The target is deoxyuridine 5'-triphosphate nucleotidohydrolase from Alphaproteobacteria, an enzyme that hydrolyzes dUTP.

Target sequence: MLKIIIEKVSRSENFQIPKYHSENSSGLDIVADIKDPVNLNQNEIFLVPTGIRLKIPRGYEGQVRPRSGLALNHGITILNSPGTIDSDYRGEVKVILINHFSKKFTIKPKMRIGQIVFAPIVKVQLQLGDVNIFETKRSSKGFGSTGLE

The starting design is a 75-residue minibinder: RRALAYDENGEIDRVMLRDLAAWVAENPDLVASFPYARPDDDDDDDGLDDLPDGDQAYFIAVIEAFLRELARRQQ

The predicted pose of the binder on its target:
């Protein structure tokens, strides 16, 4: 099981370490670390503090993803979703919420506002070439290569 | 100009997407210059790590810079 160091930067005495919602959940629930409710009007962006910092091991990334219920029912998404957290990021994790709906949405303290999914990354070396060598040859042969020339 | 949103301490804490986008468009060189400052990587660091990394770090840096600019304009 991958181990990730988490640091509390929340000033709340009731801070709780993020947890998976259920055994088969792919993401850790992330809550708003705010003192007072915040109203988010249509097309407003709020950079929601979470009260945590992470040390993600090299070879992995975190992804900040929206909650489907907030998106479907309230038009609340995450502006930069999937918000990649690289292994060298040491700042506070923040959730960049945006409200797409005309009705305002109220973000409350400790409200679940998103999730973090962790995934291995694959580094690649690109090689210049013709990605359609096989398809290009078939396309050329399909119209001109059968003796219609 | 759209009305600004303030918290209980009088600090700007919300921005309209349109205003952020307009500011970014008006300040392309500044926005492109935002590196995520970080400690040295002890694996293969050669001093080139000041460039923007990752979606999260870059987006936060840009938005926080805009919030600071809005605060500066209030003074």
């Amino acid at each position: 099981m991958l181990k990730i160091i988490i640091e509390k930067v929340s000033r709340s005495e009731n801070f709780q370490i993020p947890k998976y919602h259920s055994e088969n959940s792919s993401g850790l629930d992330i809550v708003a670390d705010i003192k007072d409710p915040v109203n988010l009007n249509q097309n407003e962006i709020f950079l929601v503090p979470t009260g945590i910092r992470l040390k993600i091991p090299r070879g992995y990334e975190g992804q900040v993803r929206p909650r489907s219920g907030l998106a479907l029912n309230h038009g609340i998404t995450i502006l930069n979703s999937p918000g990649t957290i690289d292994s060298d990021y040491r700042g506070e994790v923040k959730v960049i919420l945006i409200n797409h709906f005309s009705k305002k949405f109220t973000i409350k303290p400790k409200m679940r506002i998103g999730q973090i999914v962790f995934a291995p990354i694959v580094k690649v070396q690109l090689q210049l070439g013709d990605v359609n060598i096989f398809e290009t040859k078939r396309s050329s042969k399909g119209f001109g290569s059968t003796g219609l020339e | 100009r759209r009305a600004l949103a303030y918290d209980e301490n009088g600090e700007i804490d919300r921005v309209m997407l349109r205003d952020l986008a307009a500011w970014v468009a008006e300040n392309p060189d500044l926005v492109a210059s935002f590196p995520y400052a970080r400690p040295d990587d002890d694996d293969d660091d050669d001093g080139l790590d000041d460039l923007p990394d990752g979606d999260q770090a870059y987006f936060i840096a840009v938005i926080e810079a805009f919030l600071r600019e809005l605060a500066r304009r209030q003074q």

The site combines strands, which carry target I45, F46, L47, T84, K94 and I96, with loops, which carry target N80, D86, D88 and Y89. All structures and binding changes here are computed, and none has been confirmed by measurement. Each mutant makes replacements in the incumbent, the best binder so far, and is compared with it.

Does the Y36E, Q56L mutant outperform the incumbent at binding?

Prediction: No, it underperforms. In the incumbent, binder loop residue Y36 rests against target Y89. Binder Q56, in helix 3, touches target I85 and Y89 and hydrogen-bonds to the backbone at T84 and K94. The mutant cannot be placed reliably, but losing an aromatic ring and a polar amide could each contribute.

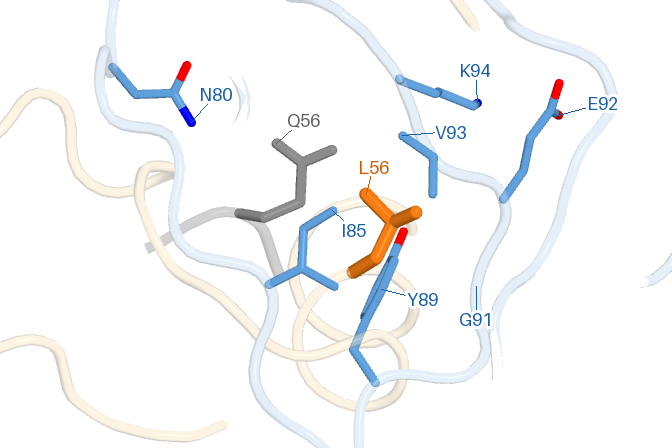
Q56L is overlaid on the earlier pose near target I85, Y89 and K94, with the old side chain gray, the new one orange and target residues blue. Only one of the repeated predictions is pictured each time, with dashes for its possible hydrogen bonds; the text follows the consensus of the predictions, so the two can differ.

Do R14N and D43F leave the binder holding the target better or worse?

Prediction: Far worse. Binder loop residue R14 lies against target V38, L40 and F46 and hydrogen-bonds to the N39 backbone, while binder D43 has no lasting contact. The new arrangement is uncertain. Asparagine may be too short to cover arginine's patch, though the added phenylalanine could also be responsible.

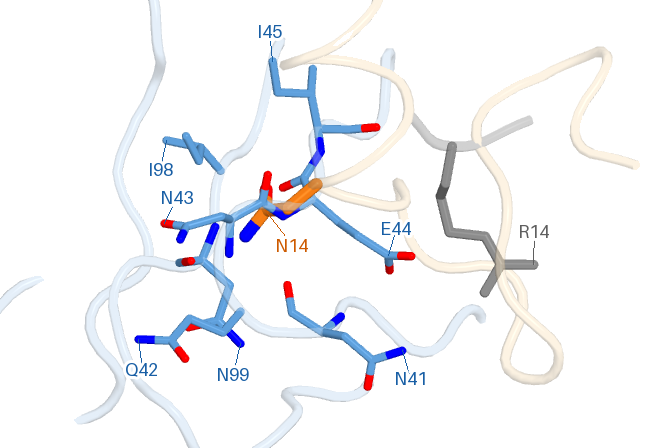
R14N is overlaid on the earlier pose near target N41, N43, E44 and I45.

Is D55Q with F59H an upgrade?

Prediction: No, a large downgrade. Both sit in binder helix 3, where D55 touches target T84 and F59 covers target L79, N80 and I96. No dependable pose emerges. The more polar histidine plausibly suits that largely greasy patch less well, but its effect cannot be separated from the glutamine's.

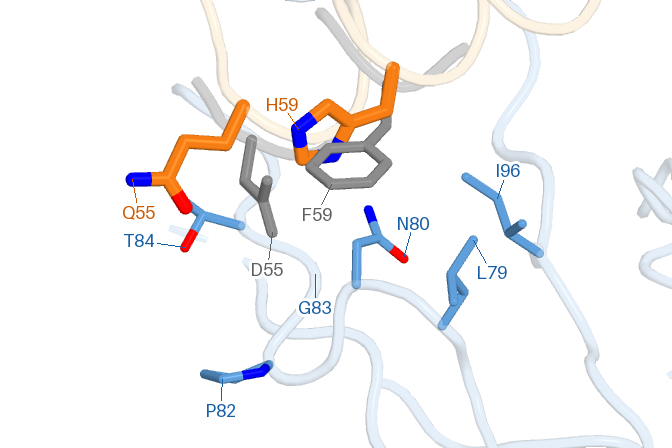
F59H and D55Q are shown with target L79, N80, T84 and I96.

Would ordering the E8S, D55S mutant give a better binder?

Prediction: No, an equivalent one. Binder loop residue E8 sits near the like charge of target D36, and S8 hydrogen-bonds to it instead. Binder S55 trades contact with target T84 for a hydrogen bond to D86. Elsewhere, the binder gains contact with target L47, L79 and G83, while its Q56 leaves target I85. These attractive-looking changes bring no net predicted gain.

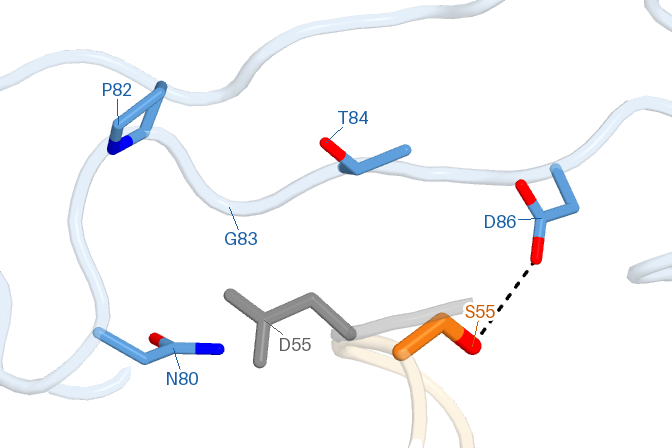
D55S is shown with target N80, T84 and D86.

After D44N and Q56I, does the binder attach better than before?

Prediction: No, it attaches much less well. Binder D44 is a loop residue with no regular target partner. At binder position 56, branched isoleucine cannot reproduce glutamine's side-chain hydrogen bonding to the target backbone. That is a plausible cause, although the mutant's placement is too uncertain to confirm it.

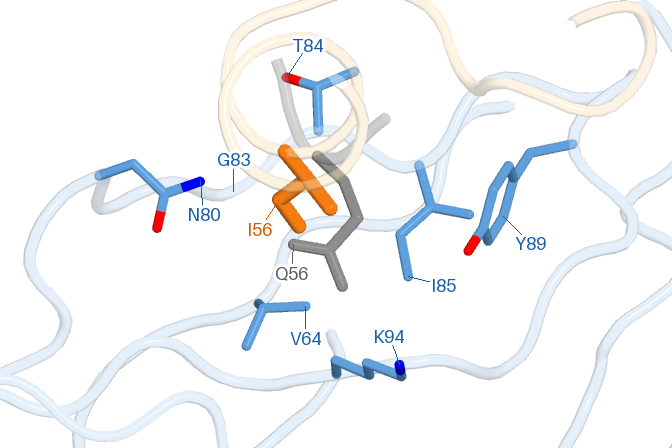
Q56I is shown with target T84, I85, Y89 and K94.

How do D55W and I60Y change affinity for the target?

Prediction: They probably lower it sharply. In helix 3, binder D55 lies beside target T84, and binder I60 fits against target L47 and K94. Two large rings may crowd this face of the helix, but there is no trustworthy pose in which to check.

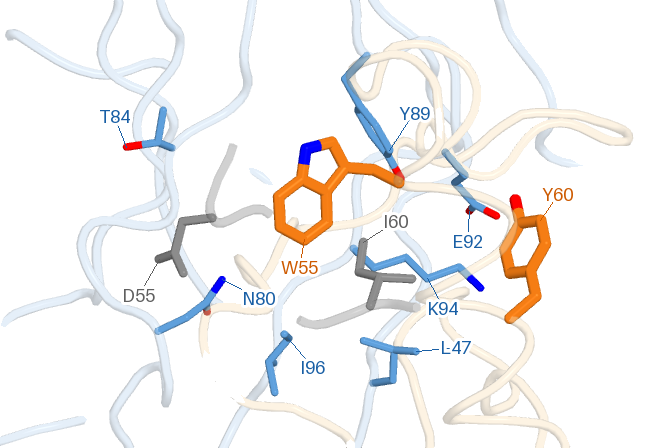
I60Y and D55W are overlaid on the earlier pose near target L47, T84 and K94.

Does the D13S, D44N mutant bind better than the incumbent?

Prediction: No, they perform alike. Binder loop position 13 touches target F46 as either aspartate or serine, and binder position 44 still has no steady partner. Added contacts elsewhere with target I45 and L79 make no evident difference. Since D44N is tolerated here, Q56I becomes the likelier cause of the earlier loss.

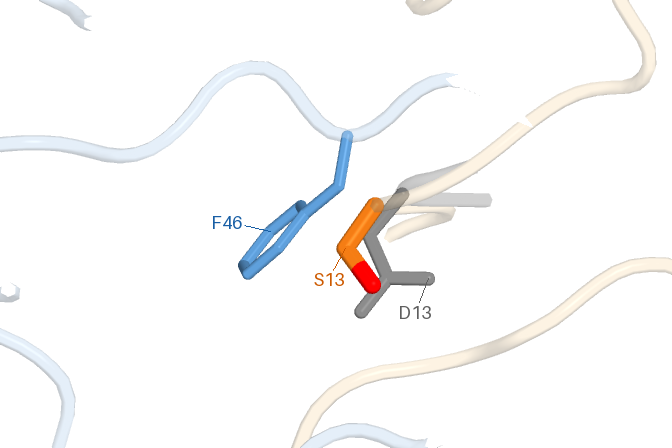
D13S is shown with target F46.

Is binding better or worse with A57F and E64D?

Prediction: Far worse. In helix 3, the binder's small A57 sits against target Y89, and its E64 touches target L47 and forms a salt bridge with K94. The mutant's position is unresolved. Phenylalanine may need too much room, and aspartate keeps the charge but may lack the reach.

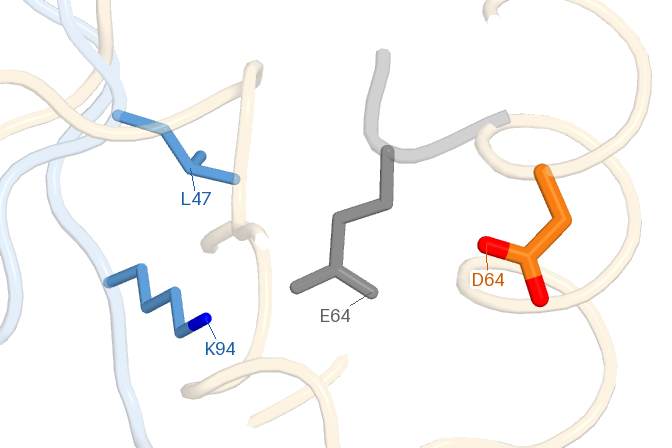
E64D is overlaid on the earlier pose near target L47 and K94.

Does Y36V with Q56L count as an upgrade?

Prediction: No, a steep downgrade, with no reliable pose. Valine keeps binder position 36 hydrophobic but removes the ring that meets target Y89. Leucine again removes the amide at binder position 56. Both Q56L mutants lose ground, consistent with a need for polarity there, though both also lack binder Y36.

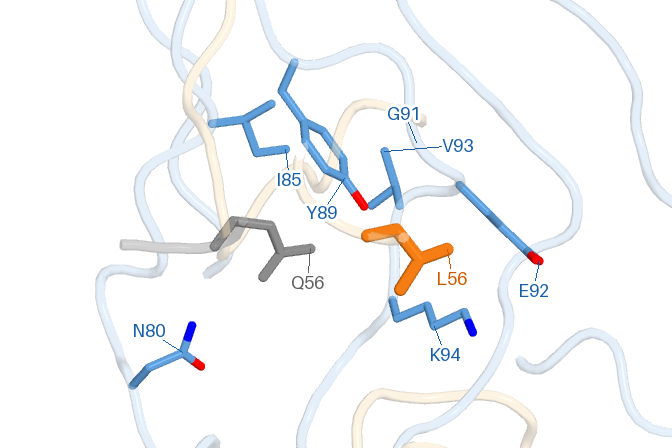
Q56L is overlaid on the earlier pose near target I85, Y89 and K94.

Would the Y36E, D55E mutant be a better binder to order?

Prediction: No, a much worse one. Glutamate at binder position 36 puts charge where a ring met target Y89, close to the acidic D86 and D88. Glutamate at 55 lengthens the acid beside target T84. Repulsion or crowding could explain the result, but the new contacts cannot be established.

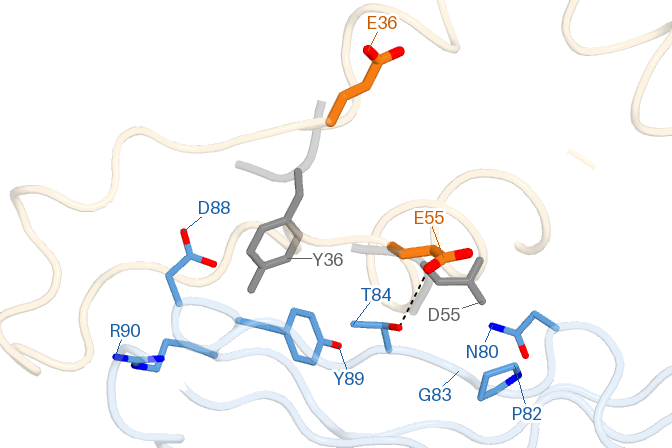
D55E and Y36E are shown with target T84, D88, Y89 and R90.

With D43A and Q56N, does the binder attach more firmly?

Prediction: No, about as before. Binder position 43 stays without a steady contact. Binder N56 keeps the hydrogen bonds to the target backbone at T84 and K94, and exchanges contact with I85 and Y89 for contact with G83 and a hydrogen bond to N80. Binder L17 also reaches target L79. A shorter amide apparently serves where leucine and isoleucine may not.

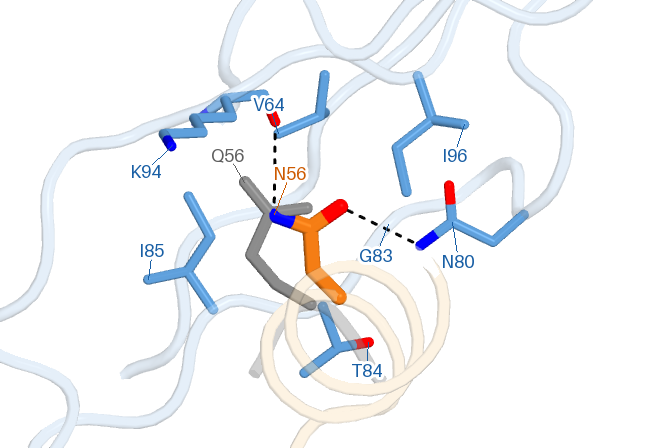
Q56N is shown with target N80, G83, T84 and K94.

What do F59S and E64D do to affinity?

Prediction: They probably reduce it greatly. Serine removes the binder ring covering target L79, N80 and I96, and aspartate shortens the binder's salt-bridge partner for target K94. No credible pose results. Each position has now changed in two mutants with large predicted losses, though never alone.

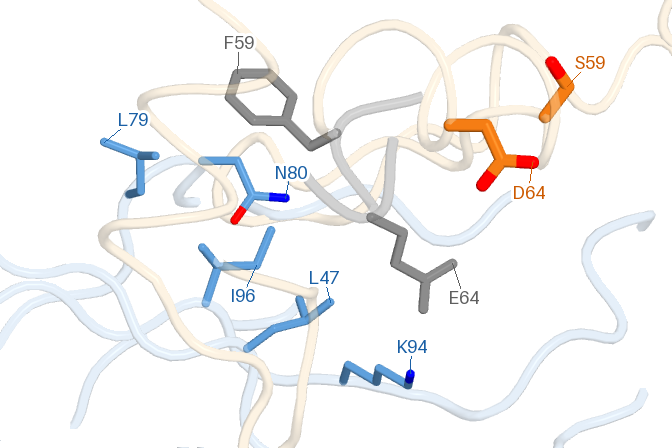
E64D and F59S are overlaid on the earlier pose near target L47, L79, K94 and I96.

Does the D44F, I60V mutant outperform the incumbent?

Prediction: No, it falls far short. Valine trims a carbon from binder I60, which meets target L47 and K94. Phenylalanine puts a greasy ring into an acidic binder loop, at a position with no steady target contact. With the mutant's placement in doubt, either could be the cause.

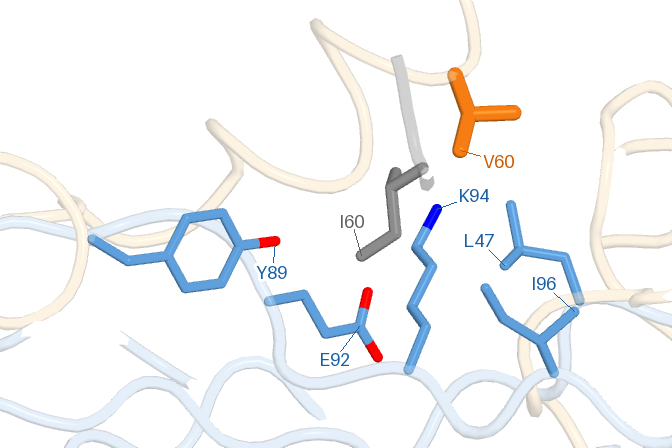
I60V is overlaid on the earlier pose near target L47, K94 and I96.

Do D53H and A57L leave binding better or worse?

Prediction: Far worse. Histidine removes the charge of binder loop residue D53 near target D86 and D88, which might be expected to help. Leucine, however, enlarges binder A57 against target Y89. The pose is uncertain, but this result and the A57F mutant both suggest limited room at 57.

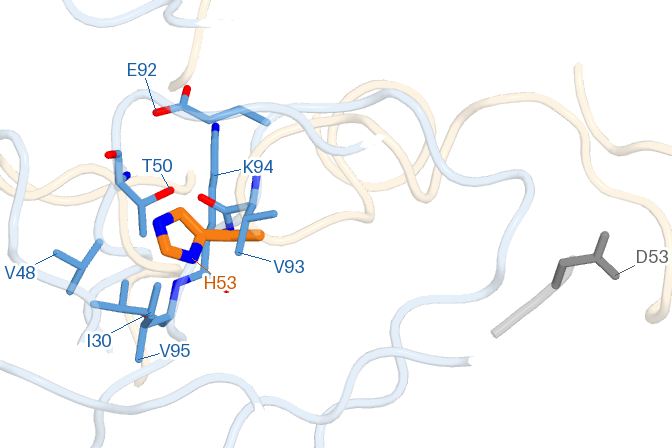
D53H is overlaid on the earlier pose near target E92, V93 and K94.

Is L17R with D53S an upgrade?

Prediction: Yes, an upgrade. In helix 1, binder R17 keeps leucine's backbone hydrogen bond with target N43 and its contacts with I45 and I98, and also lies against N43. Binder S53 replaces a like-charge encounter with a hydrogen bond to target D88. Elsewhere, binder V15 meets target I45 and binder D55 hydrogen-bonds to target N80. Arginine's long stem and the relief of repulsion may both help. Both replacements enter the incumbent.

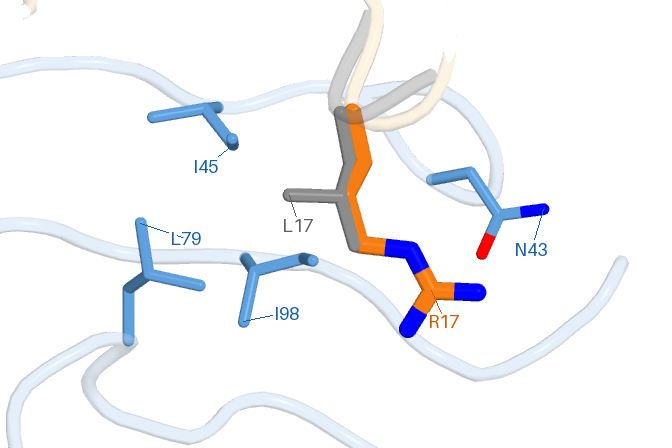
L17R is shown with target N43, I45, L79 and I98.

Would ordering M16D with R18D give a better binder than this incumbent?

Prediction: Yes, a better binder. Binder loop residue M16 lies against target N43 and E44, whereas D16 only grazes N43. Binder position 18, in helix 1, has no steady contact before or after. The contacts do not explain the gain. Both replacements are carried forward.

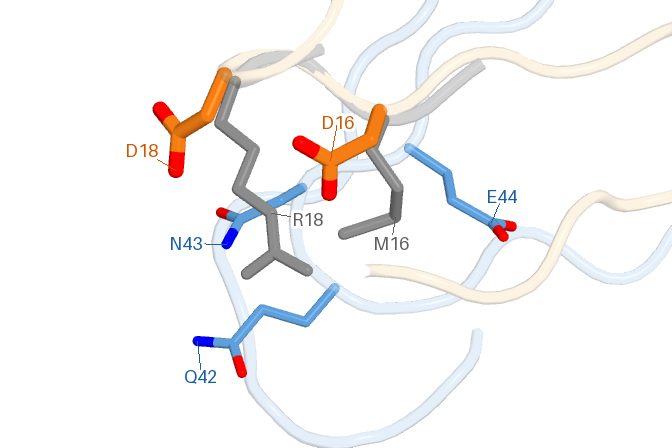
M16D and R18D are shown with target Q42, N43 and E44.

After I60V and L67W, does the binder attach better?

Prediction: No, it attaches less well. Binder V60 still touches target K94 but loses L47. Farther along helix 3, binder L67 just brushes target L47, and the larger W67 finds no steady partner. Both I60V mutants fall behind, suggesting that isoleucine's extra reach matters, although neither isolates it.

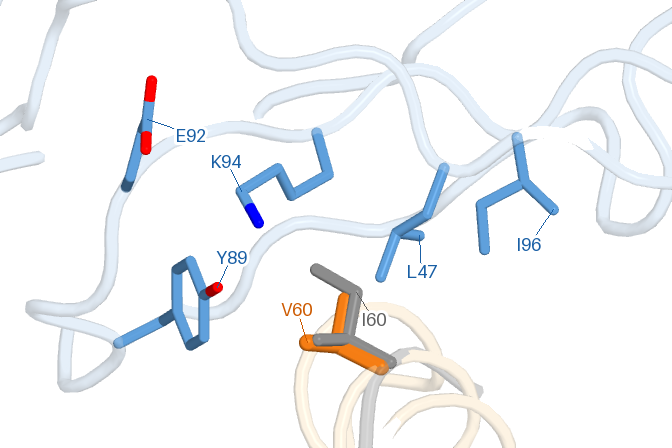
I60V is shown with target L47, K94 and I96.

How do A5S and Q56N change affinity?

Prediction: They probably raise it. Binder loop residue A5 scarcely meets target E44, while serine's hydroxyl can supply the hydrogen bond now seen there. Binder R14 also gains contact with target E44. Binder N56 again bonds to target N80, touches G83 and keeps the backbone bonds at T84 and K94. The earlier Q56N mutant was neutral, so the gain may come from S5 or from the combination on this newer background. Both replacements join the incumbent.

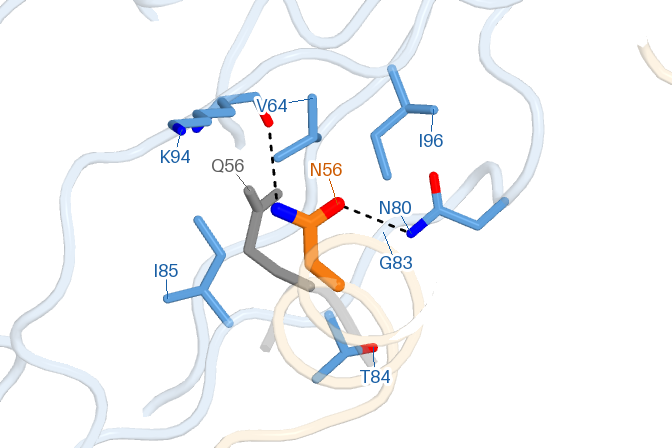
Q56N is shown with target N80, G83, T84 and K94.

Does the N9D, L70V mutant outperform the incumbent?

Prediction: No, it underperforms badly. Neither binder position 9, in a loop, nor 70, in helix 3, steadily touches the target before or after. Yet binder S5 and R14 lose target E44, and binder I63 loses target L47, while binder R17 gains contact with target I45. The effect seems indirect, perhaps because the new charge shifts the loop or valine supports the helix less well.

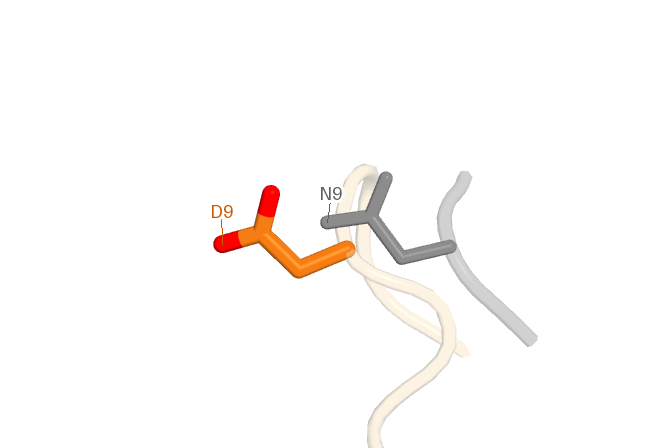
N9D is shown with no target residue close enough to draw.

The best design overall carries A5S, M16D, L17R, R18D, D53S and Q56N. It has a confidently modelled interface and is predicted to bind far better than the start.

Final sequence: RRALSYDENGEIDRVDRDDLAAWVAENPDLVASFPYARPDDDDDDDGLDDLPSGDNAYFIAVIEAFLRELARRQQ

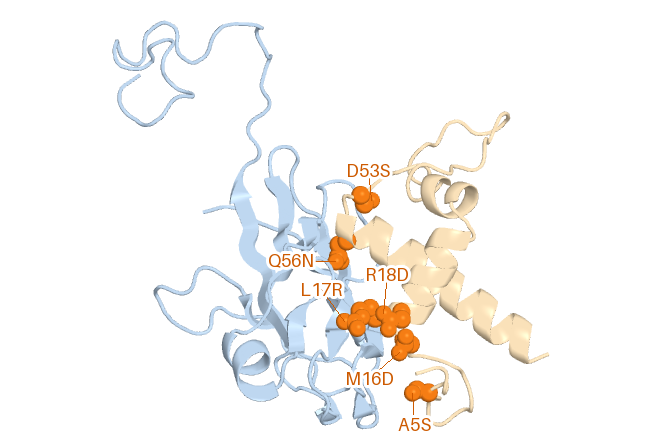
The final complex shows the target in pale blue and the binder in pale orange, with side chains that differ from the start as orange spheres.

Against this target, the predictions favor two gripping regions. In the first, binder R14 spans target V38, L40, E44 and F46, the backbones of binder V15 and R17 pair with target I45 and N43, and R17 reaches target I98. Long side chains at 14 and 17 and a small hydroxyl at 5, facing target E44, appear to suit it.

In the second, helix 3 lays binder F59, I60 and I63 over target L79, L47 and I96, with binder E64 reaching target K94. The predictions favor keeping those hydrophobic shapes and the full-length glutamate, with an amide at binder 56, alanine at 57, and a short polar residue at 55. Serine at 53 appears to suit the acidic loop around target D86 and D88.

Because the replacements came in pairs, the cautions are inferences. The predictions disfavor bulk at binder 55 or 57, aliphatic side chains at 56, loss of the rings at 36 or 59, and shortening at 14, 60 or 64. Even positions that make no target contact are not necessarily free to change.